The target is acylphosphatase from Clupeocephala.

Target sequence: MSGGGGLCSVDFEIFGHVQGRYSYTEREGLKLGLVGWVKNTNKGTVVGQVQGPEDQVREMKVWLSKEGSPSSRITRAVFTNEHDIPRLEISGFGTRF

Starting minibinder sequence: SPDEATIPELEEMAAEVAKKVPPERLKEAERRFKALEAARTIKEFSKAMKELFADLGKLSENGLRLVRLFQQIAIKKQAQ

This is the structural model for those sequences.
């Protein structure tokens, strides 16, 4: 993809009652045009990484922080390693195991 | 893994999934995919993705799979 200013990358971890949340996370990433990955951890959290336009990553961060899915309840979202990137580093958006 | 698949492999997978999508949706889906492939800016790519998701990703699980494959193909083609 040709460069334009404003690509960024962020890692995340979502805490709470989040079983099943990873499939909704993938769907939302695709909806916002982002690339990345998501997976469940052994401790019951959902972790991953998203990359894309800053505005869309910001929207994703808001979505990842929301409470209220019928099947999940998020108590906390943590974002780390947020930085600008010159090119996307991932070929799509998918679930990892 | 999907991240390691070649463009021809991804195109074959997309063709198989497309058989499971309502045929009346495929012409518009192809138009959206061509826009995605032709995107020259991040803004153009993001717009094409949103439209493709609206046309296919909301429709069904097979529609979402096709959106995912189209994204992968477009990104890999841009990297060539």
């Amino acid at each position: 993809m040709s460069g334009g200013g404003g690509l960024c990358s962020v890692d995340f971890e979502i805490f709470g009652h989040v079983q099943g949340r990873y499939s909704y996370t993938e769907r939302e990433g695709l909806k916002l045009g982002l690339v990345g990955w998501v997976k469940n951890t052994n401790k019951g959290t959902v972790v991953g990484q998203v990359q894309g336009p800053e505005d869309q990553v910001r929207e994703m961060k808001v979505w990842l922080s929301k409470e209220g899915s019928p099947s999940s309840r998020i108590t906390r979202a943590v974002f780390t390693n947020e930085h600008d990137i010159p090119r996307l580093e991932i070929s799509g958006f998918g679930t990892r195991f | 893994s999907p991240d390691e698949a070649t463009i021809p492999e991804l195109e074959e997978m997309a063709a198989e999934v497309a058989k499971k999508v309502p045929p009346e949706r495929l012409k518009e889906a192809e138009r959206r995919f061509k826009a995605l492939e032709a995107a020259r800016t991040i803004k153009e790519f993001s717009k094409a993705m949103k439209e493709l998701f609206a046309d296919l990703g909301k429709l069904s699980e097979n529609g979402l799979r096709l959106v995912r494959l189209f994204q992968q193909i477009a990104i890999k083609k841009q990297a060539q």

The structures and effects described here are a model's predictions, plausible but unverified by measurement.

Are P8->E and V67->L, made together in the binder, gain-of-affinity substitutions? No, predicted affinity falls. Neither P8 in helix 1 nor V67 in helix 4 has a steady partner on the target, yet the candidate cannot be placed reliably against it. The contacts do not explain this, and the starting sequence remains the working design.

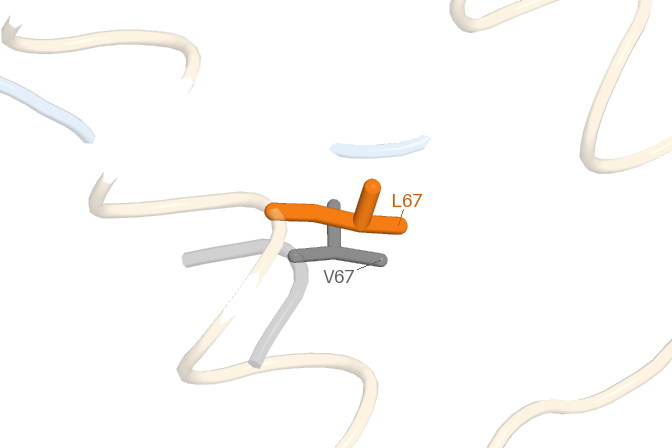
V67->L is shown with the old side chain gray and the new one orange; target residues, blue in the close-ups, are too distant to appear here. These views use one predicted model apiece and draw its polar contacts as dashes; a bond that most other predictions lack is treated as absent in the text.

In brief, what is the expected effect of S46->A with M49->V? They are expected to diminish binding greatly. In the binder's helix 3, S46 grazes target Q56, while M49 rests against target L30 and G33. The candidate has no dependable binding position and is dropped. Short, branched valine may lack methionine's reach, though either substitution could contribute.

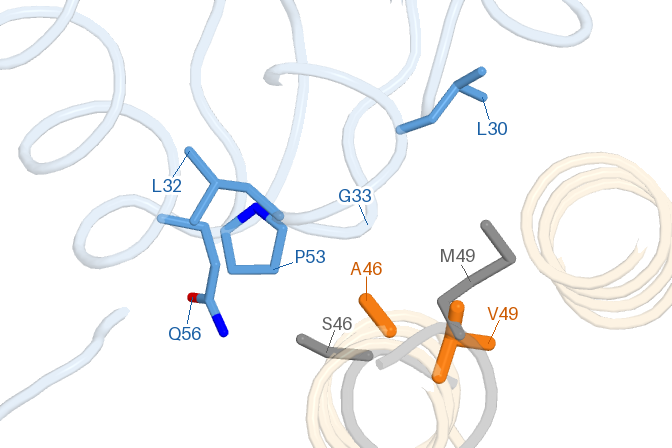
S46->A and M49->V are shown with target L30, L32, G33, P53 and Q56.

In the model, do M49->W and Q71->I tighten or loosen the complex? Neither; it holds about as well as before. Binder W49 keeps methionine's contacts, reaches target L34 and V35, and hydrogen bonds to the backbone of target L30. In helix 4, however, isoleucine gives up Q71's hydrogen bonds to the backbone of target L34 and F93, along with its contact with G92. Elsewhere, binder I42 gains target G6, while binder F53 and Q78 lose target R27 and M1, respectively. Gains and losses may cancel, and neither substitution is kept.

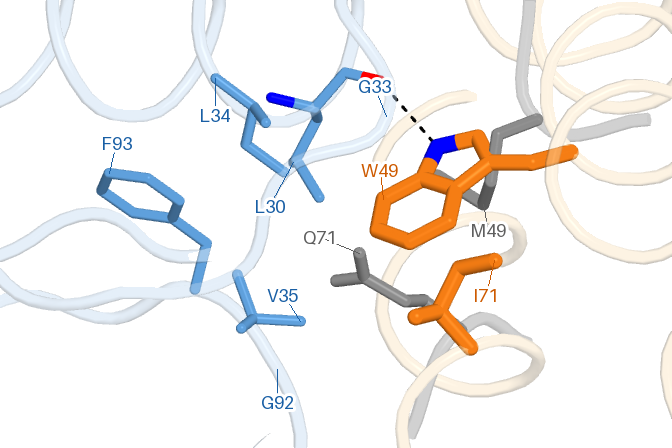
M49->W and Q71->I are shown with target L30, G33, L34, V35, G92 and F93.

How would you describe the impact of F53->D with Q78->E on binding? Strongly negative, the model predicts. Binder F53, in helix 3, lies against target R27 and K31, and binder Q78, in helix 4, against target M1. Aspartate might seem suited to those basic neighbors, but the candidate finds no convincing fit and is set aside. Perhaps so short a side chain cannot replace a ring lying along their hydrocarbon stems.

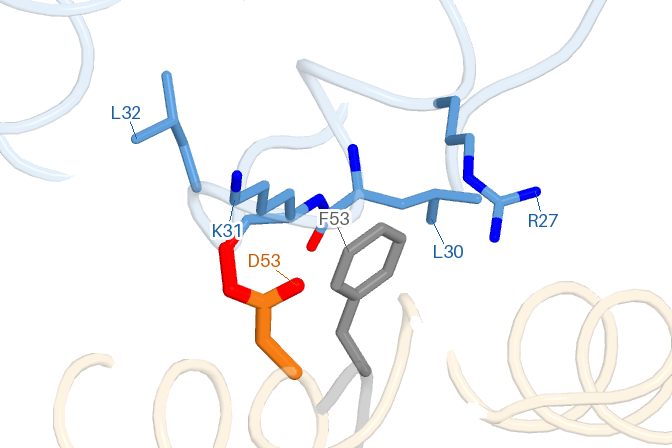
F53->D is shown with target R27, L30, K31 and L32.

If the variant with K58->G and Q71->R were made, would it lose grip on the target? Yes, its grip is predicted to loosen, so the working design stands. Binder K58 sits in a loop without a steady target contact, whereas Q71 bonds to the target's backbone. Arginine may be too long for those bonds, or glycine may slacken the loop; the candidate's placement is too uncertain to tell.

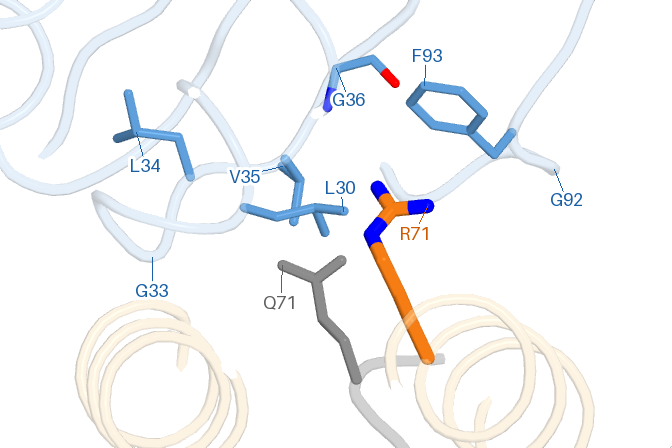
Q71->R is shown with target residues including L34, V35, G92 and F93.

After K50->L and R68->I, does the binder hold the target more or less avidly? Much less avidly, by prediction. Binder K50, in helix 3, only brushes target K31 and Q56, but R68, in helix 4, forms a salt bridge with target E26. Isoleucine cannot pair with that negative charge, which may be why the candidate has no settled position. It is discarded.

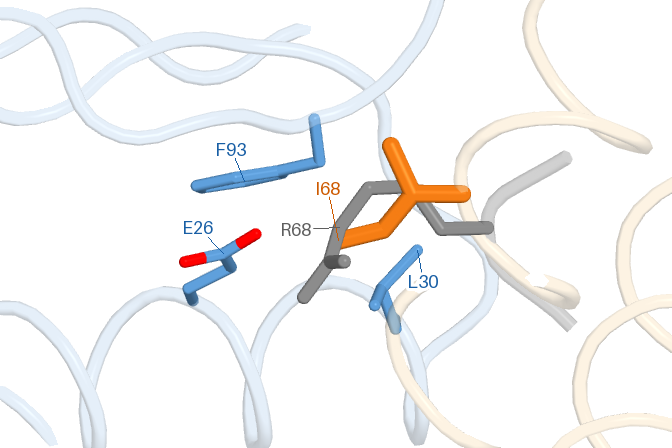
R68->I is shown with target E26, L30 and F93.

Does K50->M with R68->H bring a gain of affinity? No, computed affinity drops sharply, and the working design is unchanged. No trustworthy arrangement emerges to show new contacts. Histidine is shorter than arginine and mostly neutral, so it is probably a poor partner for target E26. As in the previous candidate, though, the binder's K50 charge disappears too, so the two losses cannot be separated.

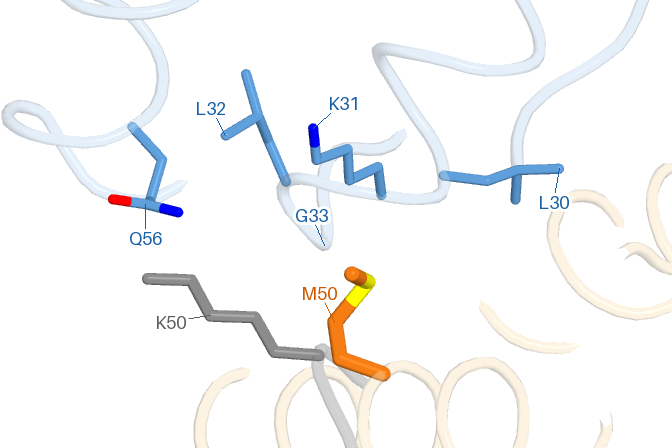
K50->M, laid onto the earlier design's pose, is shown with target residues including K31, L32 and Q56.

What effect on binding should we expect from F53->R with I75->S? They are expected to diminish it severely. Binder F53 meets target R27 and K31, where an added positive charge could be repelled. Binder I75, in helix 4, leans on target S91, and serine offers less surface for that contact. The model cannot seat this candidate with confidence, and it is not kept.

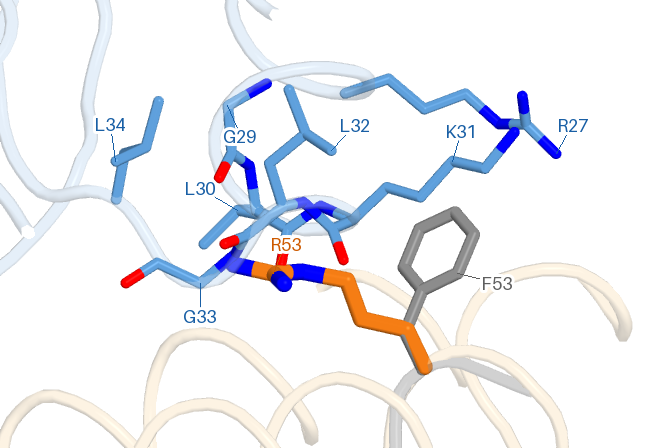
F53->R, laid onto the earlier design's pose, is shown with target residues including R27, L30 and K31.

Do D3->E and R40->K tighten or loosen the modelled complex? Neither; it is essentially as tight as before. Both binder positions lie in loops. D3 only skims target S91, while the longer glutamate reaches a salt bridge with target R96. Meanwhile, R40's backbone hydrogen bond to target S2 is lost, and lysine finds no steady partner. One contact may simply offset the other, and the working design stays.

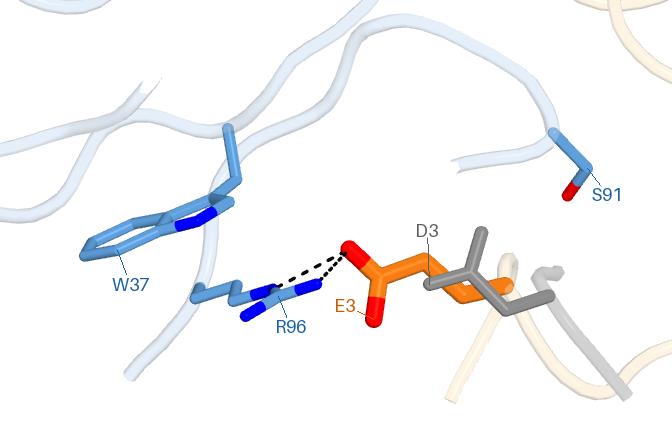
D3->E is shown with target W37, S91 and R96.

What impact do I42->K and R68->V have on binding? A negative one, according to the model. Binder I42, in helix 3, nestles among the nonpolar target residues M1, L7 and P53. Lysine brings a charge to that patch, while valine cannot keep the salt bridge to target E26. Either could account for the candidate's ill-defined placement, and neither is retained.

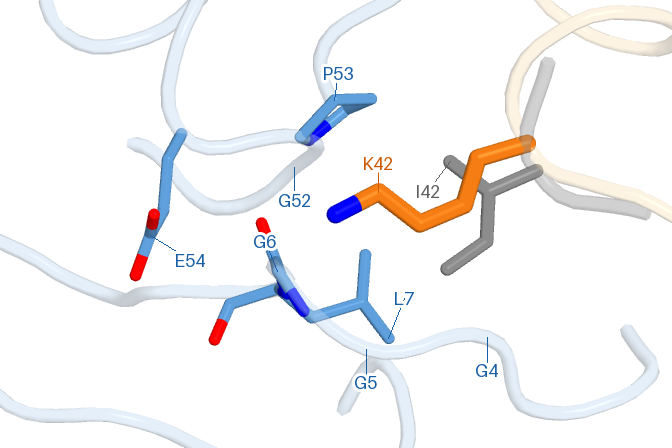
I42->K, laid onto the earlier design's pose, is shown with target residues including L7, P53 and E54.

Would a variant carrying F53->S and Q71->Y lose grip on the target? Yes, its predicted grip loosens greatly, and it is dropped. Serine probably covers little of the surface that binder F53 meets on target R27 and K31. Bulky tyrosine may also fit poorly where binder Q71 bonds to the backbone of target L34 and F93. With no reliable structure for the complex, both explanations remain tentative.

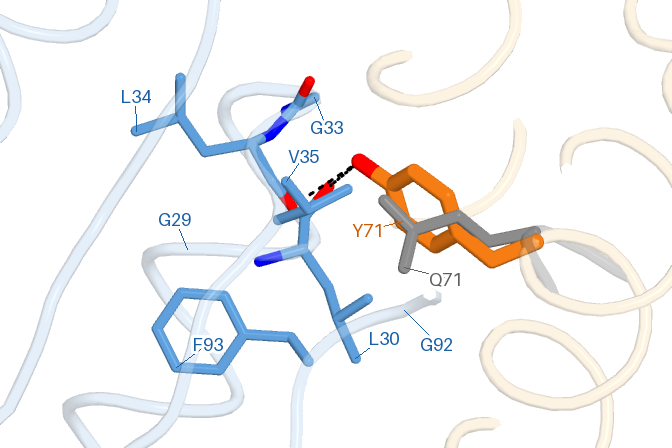
Q71->Y is shown with target residues including L30, L34, G92 and F93.

After E28->I and I42->E, is binding more or less avid? Less avid, the prediction suggests. Binder E28, in helix 2, has no lasting target contact, while glutamate at position 42 puts a charge beside target M1, L7 and P53. The candidate lacks a clear binding position and is passed over. Both charges tried here accompany setbacks, hinting that the patch disfavors charge, although neither is tested alone.

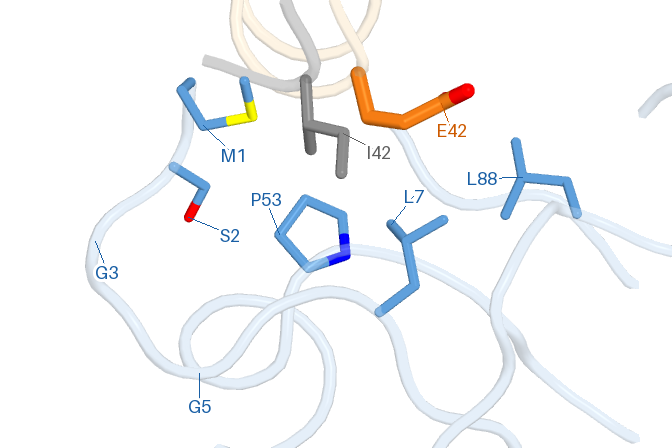
I42->E is shown with target residues including M1, L7, P53 and L88.

Is affinity gained through R40->L and L64->D? No, modelled affinity is reduced, and the working design stands. Binder R40 makes a backbone hydrogen bond to target S2, and L64, in helix 4, sits against target R27 and L30. The new contacts are uncertain, but burying aspartate beside target L30 may cost more than any attraction to R27 repays.

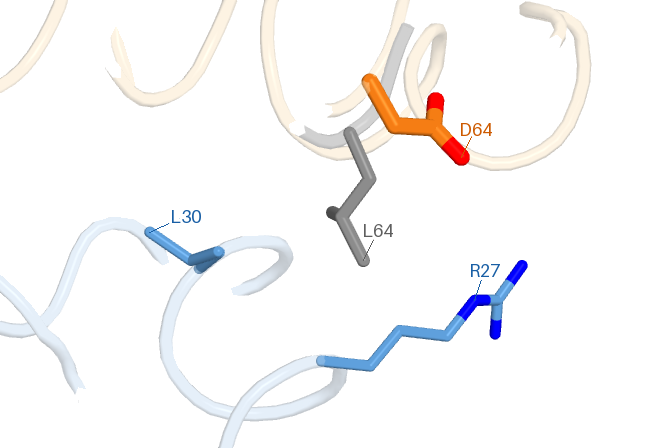
L64->D, laid onto the earlier design's pose, is shown with target R27 and L30.

In short, what are K50->G and F53->Q expected to do to binding? They are expected to diminish it greatly. The binder loses K50, which lightly touches target K31 and Q56, and the ring that meets target R27 and K31. Glycine may also destabilize helix 3. The candidate cannot be positioned reliably and is discarded. Every polar or charged replacement of F53 so far accompanies a large loss, suggesting that its nonpolar bulk matters, though each comes with another substitution.

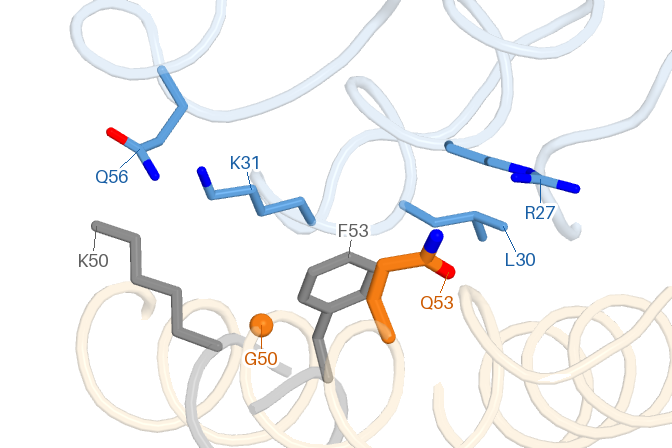
F53->Q and K50->G are shown with target R27, L30, K31 and Q56.

In the model, do T41->A and G57->D tighten or loosen the complex? They tighten it greatly, and the candidate becomes the working design. Both positions are in binder loops. G57 only grazes target R27, whereas D57 forms salt bridges with both R27 and K31. T41 brushes target M1 and S2, and alanine keeps just the light touch on M1.

The surrounding contacts shift too. Binder S46, K50 and L56 now meet target P53, L32 and R27, respectively, while binder M49 leaves target L30 and binder F53 leaves target R27 and K31. The new charge pairing is the likeliest source of the gain, though it is not isolated from T41->A.

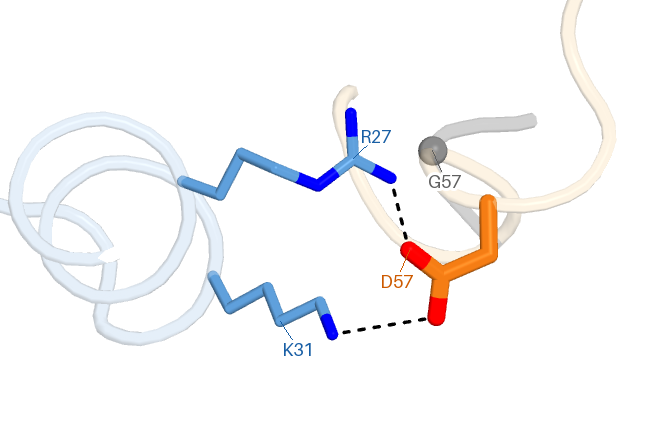
G57->D is shown with target R27 and K31.

How would you judge the impact of S46->A with I75->N on this new working design? Strongly negative for predicted binding, so neither is kept. Binder S46 rests on target P53 and binder I75 on target S91, but the candidate has no dependable fit. Disturbing both contacts may be costly, though the contacts alone do not explain so large a loss.

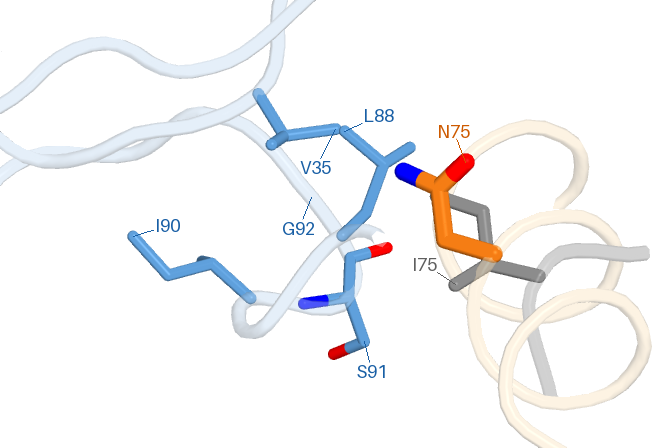
I75->N is shown with target V35, L88, I90, S91 and G92.

If S46->A and Q72->V were made, would the binder lose grip? Yes, its computed grip loosens, and the working design stays. Binder A46 still meets target P53, and V72, in helix 4, settles against target S91, which Q72 only skims. These contacts offer no clear reason for the loss. S46->A is common to this setback and the previous one, but is never tested alone.

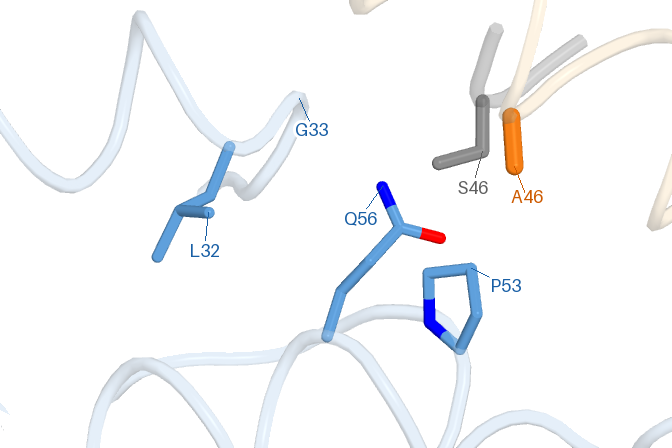
S46->A is shown with target L32, G33, P53 and Q56.

After I42->A and I75->N, does the binder engage the target more or less avidly? More avidly, the model predicts, and both substitutions join the working design. Binder I42 lies against target M1, S2 and L7, whereas alanine merely brushes G4. Binder N75 keeps the contact with target S91 and adds a hydrogen bond to its backbone, which isoleucine's side chain cannot make. Binder D3 and Q71 also gain hydrogen bonds to the backbone of target S91 and L34, while binder F45 and S46 release target M1 and P53, respectively.

Since I75->N fares badly alongside S46->A, its value probably depends on context. A smaller residue at position 42 may let the binder settle toward target S91.

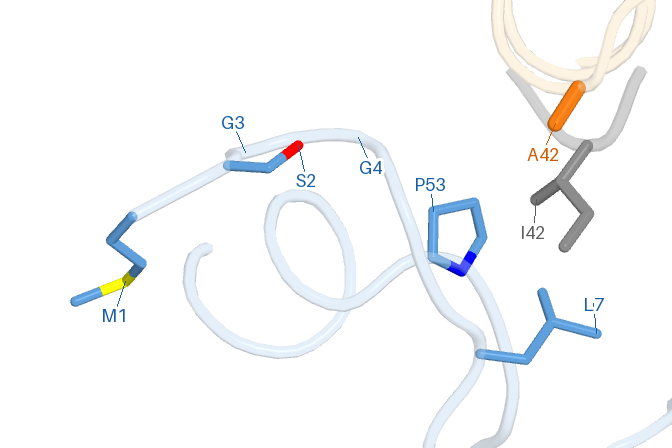
I42->A is shown with target M1, S2, G3, G4, L7 and P53.

The best design overall carries T41->A, I42->A, G57->D and I75->N, and is predicted to bind far better than the start. Its sequence is: SPDEATIPELEEMAAEVAKKVPPERLKEAERRFKALEAARAAKEFSKAMKELFADLDKLSENGLRLVRLFQQIANKKQAQ

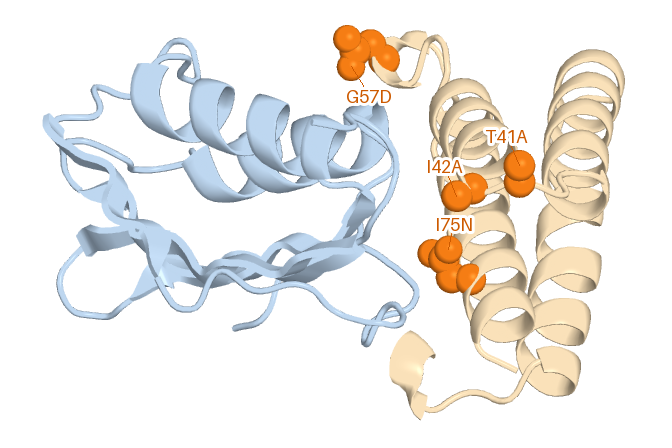
The whole final complex is shown with the target pale blue, the binder pale orange and the side chains that differ from the start as orange spheres.

The predictions favor a binder that complements the charges on the target's helix, with aspartate at binder position 57 for target R27 and K31, and arginine at 68 for target E26. Around these they favor substantial nonpolar surface: binder F53 against target L30, L56 against target R27 and K31, M49 against target G33, and the long K50 side chain against target L32 and Q56. Polar groups suit the rest of the site. Binder Q71 and R68 bond to the backbone of target L34 and F93, respectively, and binder D3, Q72 and N75 all hydrogen bond to target S91. Asparagine at 75 is favored in the company of alanine at 42.

Because the substitutions come in pairs, the warnings are inferences. The predictions argue against polar or charged replacements for binder F53, removing R68, placing a charge at 42 or aspartate at 64, and combinations containing S46->A. They also suggest that the position of an acid matters: target R27 and K31 are better approached from the binder's loop at 57 than at the expense of the ring at 53.